Client: The target is a bacterial thymidylate kinase, with this sequence: MLIAFEGIDGSGKTTQAKKLYEYLKQKGYFVSLYREPGGTKVGEVLREILLTEELDERTELLLFEASRSKLIEEKIIPDLKRDKVVILDRFVLSTIAYQGYGKGLDVEFIKNLNEFATRGVKPDITLLLDIPVDIALRRLKEKNRFENKEFLEKVRKGFLELAKEEENVVVIDASGEEEEVFKEILRALSGVLRV

The starting binder is this nanobody: EVQLVESGGGLVQAGGSLRLSCAASGFTISIFDTTWYRQAPGKEREWVAAILSDGSTNYADSVKGRFTISRDNSKNTVYLQMNSLKPEDTAVYYCNVYRSPRPELYAEYWGQGTQVTVSS

A model of the two together, with the target as the first chain:
């Protein structure tokens, strides 16, 4: 079982992914939670480069995809073969939404890179945590984080368009309380997991 | 190894000036948002001035017109020029840098602080 969490900055995605990880462990599932970029020795080196070096948009994209390719081969595919539940904190839709819709790189090219890097592995379900950009910006500002509104509007629009196109994407209203959002996530999963 | 080192603090008379430096090693400071904070004894840490990666600047009302934040990319250093200093500016000044190329991908580093004491 492969579960992907997607959404703009400030959507509560990482919090919900961690909550689901702990919940499924308590239910007796074998569960893995991975972040991108990272999750492998090579991926953590690539993460450091992305954080500390000045990079153009094309190089940035290729490093994200390199980390993904390594994570797929080393962790995700072996875990799926062991019948583990694998939770991803961001996956292929994030790259299309941020690097494509947000930064203006070619969306079809990014989709081809994703297909190559993932070896055709697809989520059984993608949970898109959607919120209005103004709410996201307020949450980020409370954490002393400042993001461009116009950029996040493009990214949010990109996610919502992808949700219409891609199979197994469930849009969750993430503007509510943390526990209410988690209950909606569990409802969305009830068709694929015993929750 | 990533480091931030503040310097330039000291004792100064009211009305005087100091220039604080925040020198970075192990990363390129210009791609980070840099913020100066200060903390006086018995008070909460407060935001003072920021220079964002795009070069834009922001100031707390209490320091507007007296303090100037700037960046020298060739020295990988951010400066806080503090003029017309008042006794209420007495605090430990901390440098903070933050970068998030993507929401789940971020780095935040803090310096150890430099003491500024303004005597009347």
């Amino acid at each position: 079982m492969l579960i992907a969490f997607e959404g703009i900055d400030g959507s509560g995605k990482t919090t919900q992914a961690k909550k689901l990880y702990e919940y499924l462990k308590q239910k007796g599932y074998f569960v893995s939670l991975y972040r991108e970029p990272g999750g492998t020795k090579v991926g953590e080196v690539l993460r450091e480069i992305l954080l500390t070096e000045e990079l153009d948009e094309r190089t940035e994209l290729l490093l994200f995809e390199a980390s993904r390719s390594k994570l797929i081969e080393e962790k995700i595919i072996p875990d799926l073969k062991r019948d583990k539940v694998v939770i991803l904190d961001r996956f292929v839709l994030s790259t299309i939404a941020y690097q494509g819709y947000g930064k203006g790189l070619d969306v079809e090219f990014i989709k081809n890179l994703n297909e190559f890097a993932t070896r055709g592995v697809k989520p059984d379900i993608t949970l898109l945590l959607d919120i209005p950009v103004d709410i996201a910006l307020r949450r980020l500002k409370e954490k002393n984080r400042f993001e461009n509104k116009e950029f996040l509007e493009k990214v949010r629009k990109g996610f919502l368009e992808l949700a219409k196109e891609e199979e197994n994407v469930v849009v969750i209203d993430a503007s509510g309380e943390e526990e209410e959002v988690f209950k909606e996530i569990l409802r969305a999963l009830s068709g694929v997991l015993r929750v | 190894e990533v480091q931030l080192v503040e310097s330039g603090g000291g004792l100064v008379q009211a009305g005087g000036s100091l220039r604080l430096s925040c020198a970075a090693s192990g990363f390129t400071i210009s791609i980070f948002d840099t913020t100066w904070y200060r903390q006086a004894p018995g008070k909460e840490r407060e935001w003072v001035a920021a220079i964002l990666s795009d070069g834009s600047t922001n100031y707390a009302d209490s320091v507007k017109g007296r303090f100037t934040i700037s960046r020298d990319n060739s020295k990988n250093t951010v400066y806080l020029q503090m003029n017309s200093l008042k006794p209420e500016d007495t605090a430990v000044y901390y440098c903070n840098v933050y970068r998030s190329p993507r929401p789940e991908l971020y780095a935040e580093y803090w310096g150890q602080g430099t003491q500024v004491t303004v005597s009347s």

Where does it sit?

Consultant: Numbering runs sequentially along each chain, not by an antibody scheme. The binder's CDR3 loop reaches in among target Asp9, Arg47 and Arg90 and covers a hydrophobic patch of Pro37, Leu50, Leu51 and Phe64. CDR1 rests against target Glu54. All structures and binding changes here are computed by a model, not measured in a lab.

Client: What does F32N do in CDR1?

Consultant: Phe32 only grazes target Leu51, yet the mutation is expected to hurt. The model cannot place this variant reliably, so contacts offer no explanation. The starting design remains the running best.

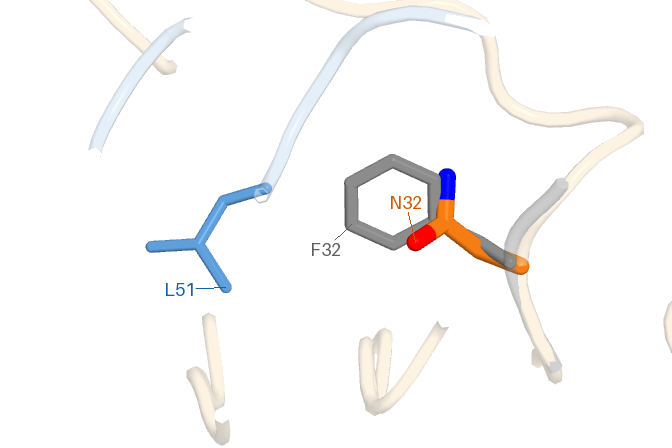
F32N near target Leu51, with the old side chain gray, the new one orange and target residues blue. Throughout, dashed lines are the polar contacts of just the one model drawn; the discussion ignores those that don't recur across predictions.

Client: And R102V in CDR3?

Consultant: Arg102 lies against target Phe64, near the like-charged Arg68. Predicted affinity is about the same, and the mutation is not kept. Valine still touches Phe64, though binder Glu104 stops packing against target Arg90. A positive charge seems dispensable here.

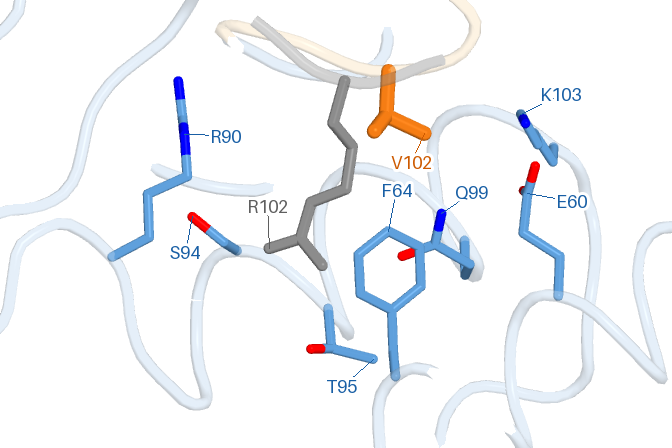
R102V among target Glu60, Phe64 and Arg90.

Client: What about P101V with E104D?

Consultant: Pro101 touches target Leu51, while Glu104 forms a salt bridge with target Arg90 and hydrogen-bonds through its backbone to Arg47. This variant is predicted to bind more tightly and becomes the running best. Those contacts persist, and Asp104 adds a salt bridge to target Lys13, despite nearing the acidic Asp89. Binder Thr28 also gains a backbone hydrogen bond with target Thr52. The shorter acid may fit well between two basic residues, but neither mutation can be credited alone.

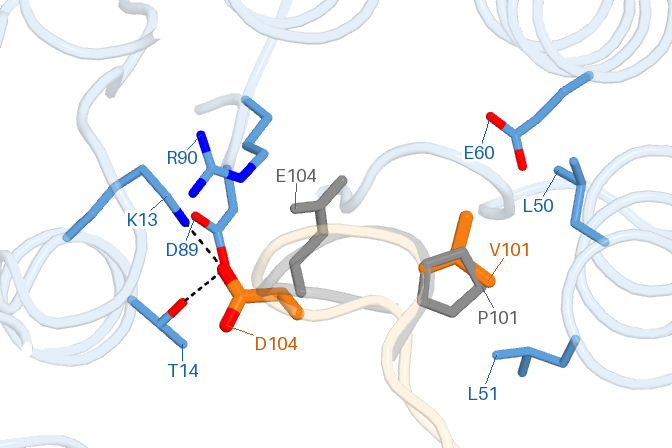
P101V and E104D with target Lys13, Leu51, Asp89 and Arg90.

Client: How does Y109T fare?

Consultant: Tyr109, in CDR3, just brushes target Thr52. The variant is much less likely to bind, by the model, and has no dependable placement. So faint a contact hardly explains that; perhaps the ring supports the loop's shape.

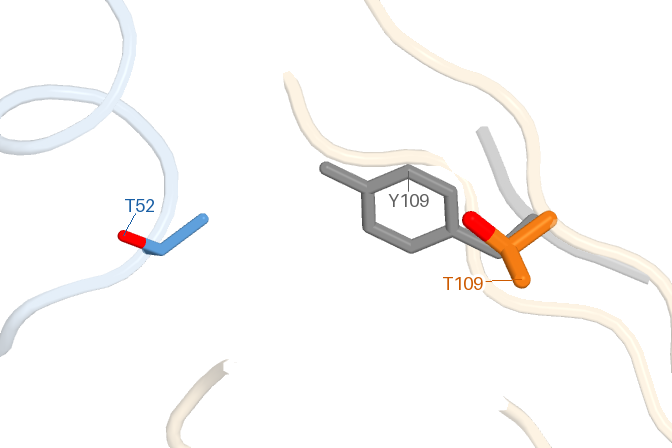
Y109T beside target Thr52, with the variant laid onto the earlier design's pose.

Client: Suppose V101Y and Y106Q come together?

Consultant: Val101 rests on target Leu51, and Tyr106 skims target Arg47, Leu51 and Arg145. Predicted affinity is lower. Tyr101 reaches target Leu50, Glu60 and Phe64, hydrogen-bonding to the first two, while Gln106 makes only light contact. Added contacts evidently guarantee nothing, and either mutation could be responsible.

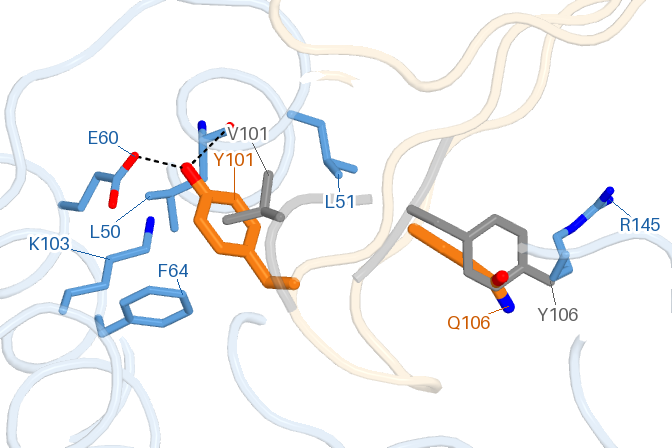
V101Y and Y106Q with target Leu50, Glu60, Phe64 and Arg145.

Client: And Y98Q with V101M?

Consultant: Binder Tyr98 lies against target Arg145 and hydrogen-bonds to it; Val101 touches target Leu51. The pair is predicted to be damaging. Gln98 has no lasting contact, Met101 meets target Leu50 and Glu60, and binder Ser100 gains a hydrogen bond to target Glu147. Losing the tyrosine could be the cost, or a longer side chain at 101, which the previous variant also has.

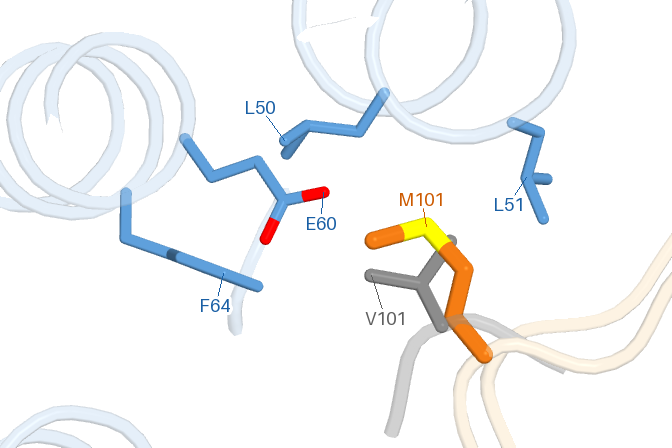
V101M among target Leu50, Leu51, Glu60 and Phe64.

Client: What happens with P103E?

Consultant: Pro103 sits against target Asp9 and Arg90. The mutation is expected to help, and it joins the running best. Glu103 forms a salt bridge with target Lys143, touches Leu140 and hydrogen-bonds to the Gly10 backbone, while its own backbone bonds to Asp9 and Arg145. Proline offers neither a charge nor a backbone NH, and gaining both plausibly outweighs repulsion from Asp9.

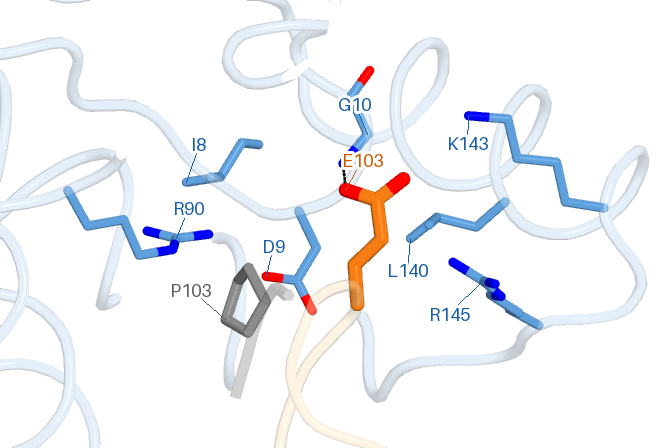
P103E with target Asp9, Gly10, Leu140, Lys143 and Arg145.

Client: Back in CDR1, what about I31G?

Consultant: Ile31 leans on target Glu53 and Glu54. This variant is predicted to bind far more weakly, and its position on the target is uncertain. Glycine removes the side chain and adds flexibility, either of which might unsettle CDR1.

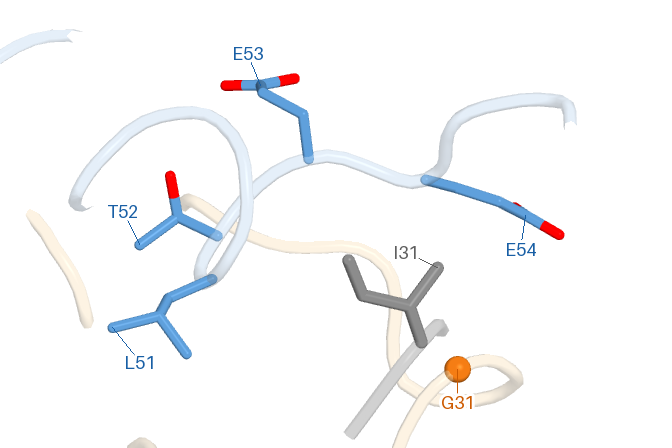
I31G near target Thr52, Glu53 and Glu54.

Client: How about E103P with D104N?

Consultant: Glu103 pairs with target Lys143, and Asp104 with target Lys13 and Arg90. Predicted affinity is far lower, and no trustworthy arrangement emerges. Removing both negative charges from a basic pocket is a likely cause, although asparagine's own share is not isolated.

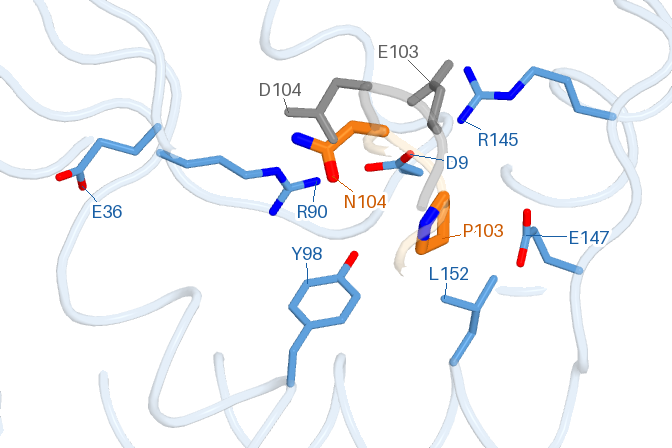
E103P and D104N with target Asp9, Glu36, Arg90 and Arg145.

Client: And D104H alone?

Consultant: Asp104 bridges target Lys13 and Arg90. Histidine is predicted to be severely damaging. It lies against target Arg35 and Arg90 and hydrogen-bonds to the Glu36 backbone, but makes neither salt bridge. Binder Glu103 turns to target Lys13, leaving Leu140 and Lys143. A bulky, mostly neutral ring apparently disturbs both positions.

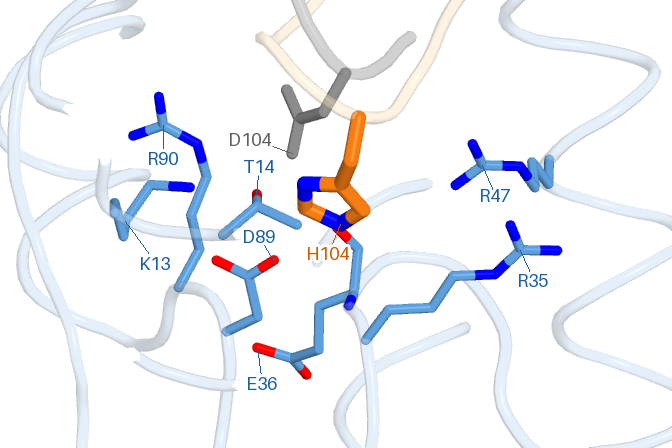
D104H among target Lys13, Arg35, Glu36 and Arg90.

Client: What does Y106F do?

Consultant: In the running best, Tyr106 rests on target Arg145 and hydrogen-bonds to it. The mutation is predicted to be tolerated, with no clear gain, so tyrosine stays. Phenylalanine keeps the packing without the bond, suggesting the hydroxyl adds little.

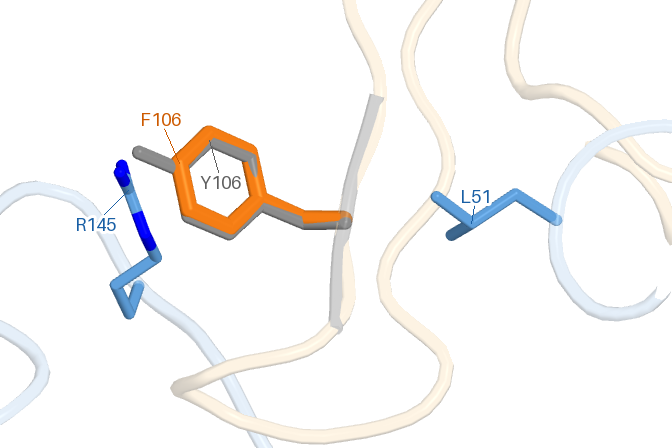
Y106F with target Leu51 and Arg145.

Client: What if I31S accompanies E103P?

Consultant: Ile31 contacts target Glu53 and Glu54, and Glu103's partners include target Gly10 and Lys143. Together the mutations are expected to hurt badly, and the model settles on no convincing complex. Proline undoes an earlier predicted gain, and serine probably adds to the loss by shrinking the side chain at 31.

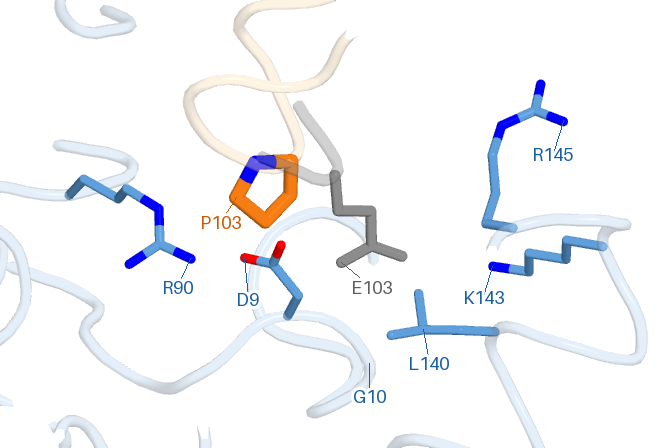
E103P with target Asp9, Gly10, Leu140 and Lys143.

Client: And D104E?

Consultant: Asp104 has its salt bridges to target Lys13 and Arg90. The variant is about equally likely to bind, by the model, and aspartate is retained. Glu104 touches target Thr14 and keeps the backbone bond to Arg47, but lacks those bridges. Negative charge in this region may therefore matter more than exact pairing.

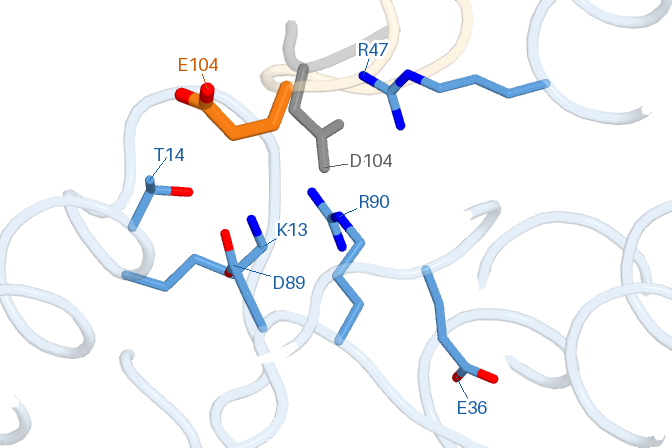
D104E among target Lys13, Thr14, Arg47 and Arg90.

Client: How does L105K fare?

Consultant: Leu105 nestles among target Pro37, Arg47, Leu51 and Phe64. With lysine, the nanobody is predicted to bind more weakly. Of those partners it keeps Arg47 and Leu51, and the binder shifts, bringing its Trp47, Ala50 and Leu52 onto target Phe146 while losing CDR1 contacts with target Thr52. A positive charge probably suits neither the hydrophobic patch nor Arg47.

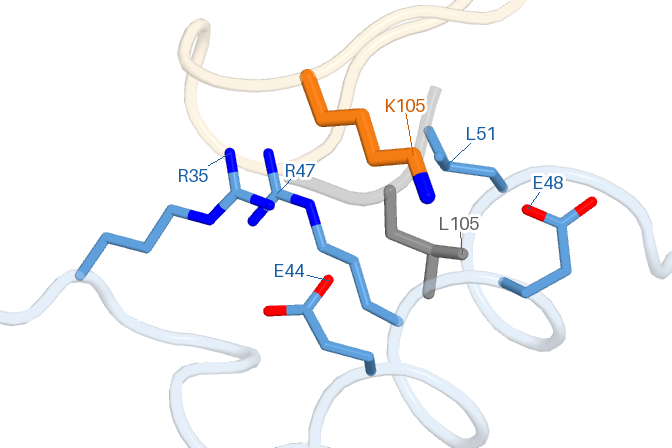
L105K near target Arg47 and Leu51, with the old binder laid onto the new pose.

Client: What about I31L?

Consultant: Ile31 lies along target Glu53 and Glu54. Predicted affinity is essentially unchanged, so isoleucine stays. Leucine covers the same residues, which suggests that hydrophobic bulk counts for more than the branching pattern.

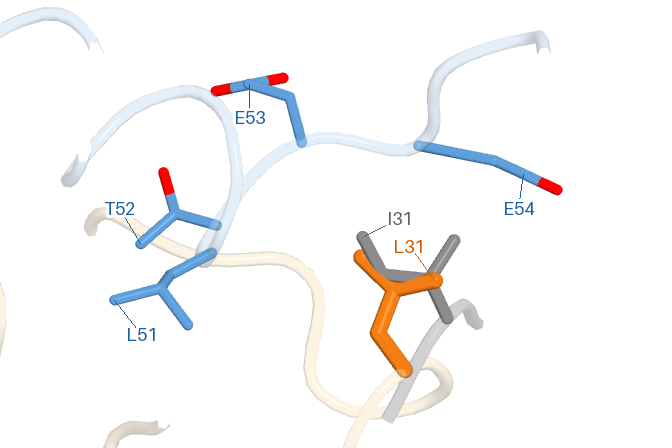
I31L beside target Glu53 and Glu54.

Client: And F27L?

Consultant: Phe27, in CDR1, touches target Thr52. The mutation is predicted to be advantageous and is carried into the running best. Leu27 keeps that contact, binder Tyr109 now packs there too, and Asp104 settles against target Arg90. The smaller side chain may let both loops seat more closely.

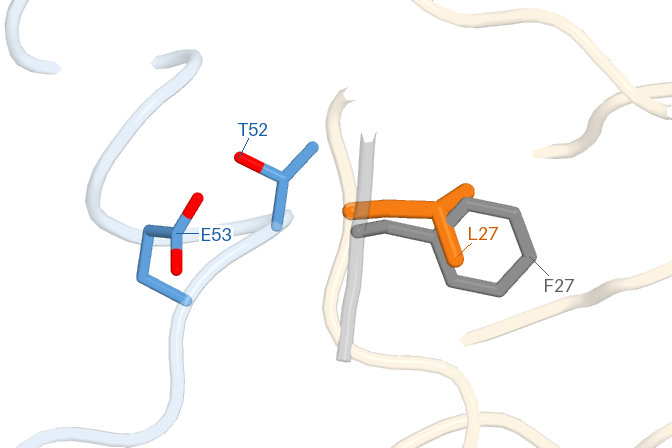
F27L with target Thr52 and Glu53.

Client: What does F32R do?

Consultant: Phe32 now rests on target Thr52. With arginine, predicted affinity is much lower. Arg32 hydrogen-bonds to the backbone of target Leu51, but binder Leu27 and Thr28 lose target Thr52, and Ile31 loses target Glu53. Since asparagine is also expected to hurt here, the phenyl ring may organize CDR1.

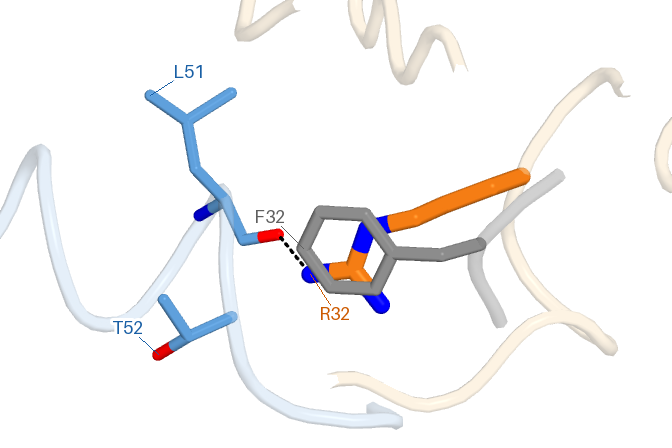
F32R beside target Leu51 and Thr52.

Client: Which design is best overall?

Consultant: The one carrying F27L, P101V, P103E and E104D. It is far more likely to bind than the start, by the model, although confidence in its interface is only moderate. Its sequence is: EVQLVESGGGLVQAGGSLRLSCAASGLTISIFDTTWYRQAPGKEREWVAAILSDGSTNYADSVKGRFTISRDNSKNTVYLQMNSLKPEDTAVYYCNVYRSVREDLYAEYWGQGTQVTVSS

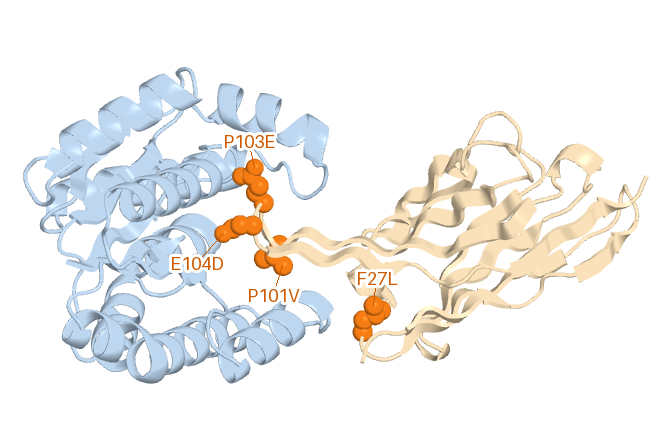
The whole final complex, with the target pale blue, the binder pale orange and side chains that differ from the start as orange spheres.

Client: So what does this target want from a binder?

Consultant: The predictions favor two acids in CDR3: glutamate at 103, reaching target Gly10 and Lys143, and aspartate or glutamate at 104, near target Lys13 and Arg90. Beside them, they favor leucine at 105 on the hydrophobic patch. Binder Arg99 hydrogen-bonds to the backbone of target Leu50 and Leu51, though no variant tests it.

Around target Thr52 to Glu54, they favor hydrophobic and aromatic side chains: leucine at 27, isoleucine or leucine at 31, phenylalanine at 32 and tyrosine at 109. Valine at 102 and phenylalanine at 106 are predicted to be tolerated.

They argue against removing the acids, putting lysine at 105, shrinking residue 31, or trading the rings at 32 and 109 for polar side chains, even where those rings seem hardly to touch the target.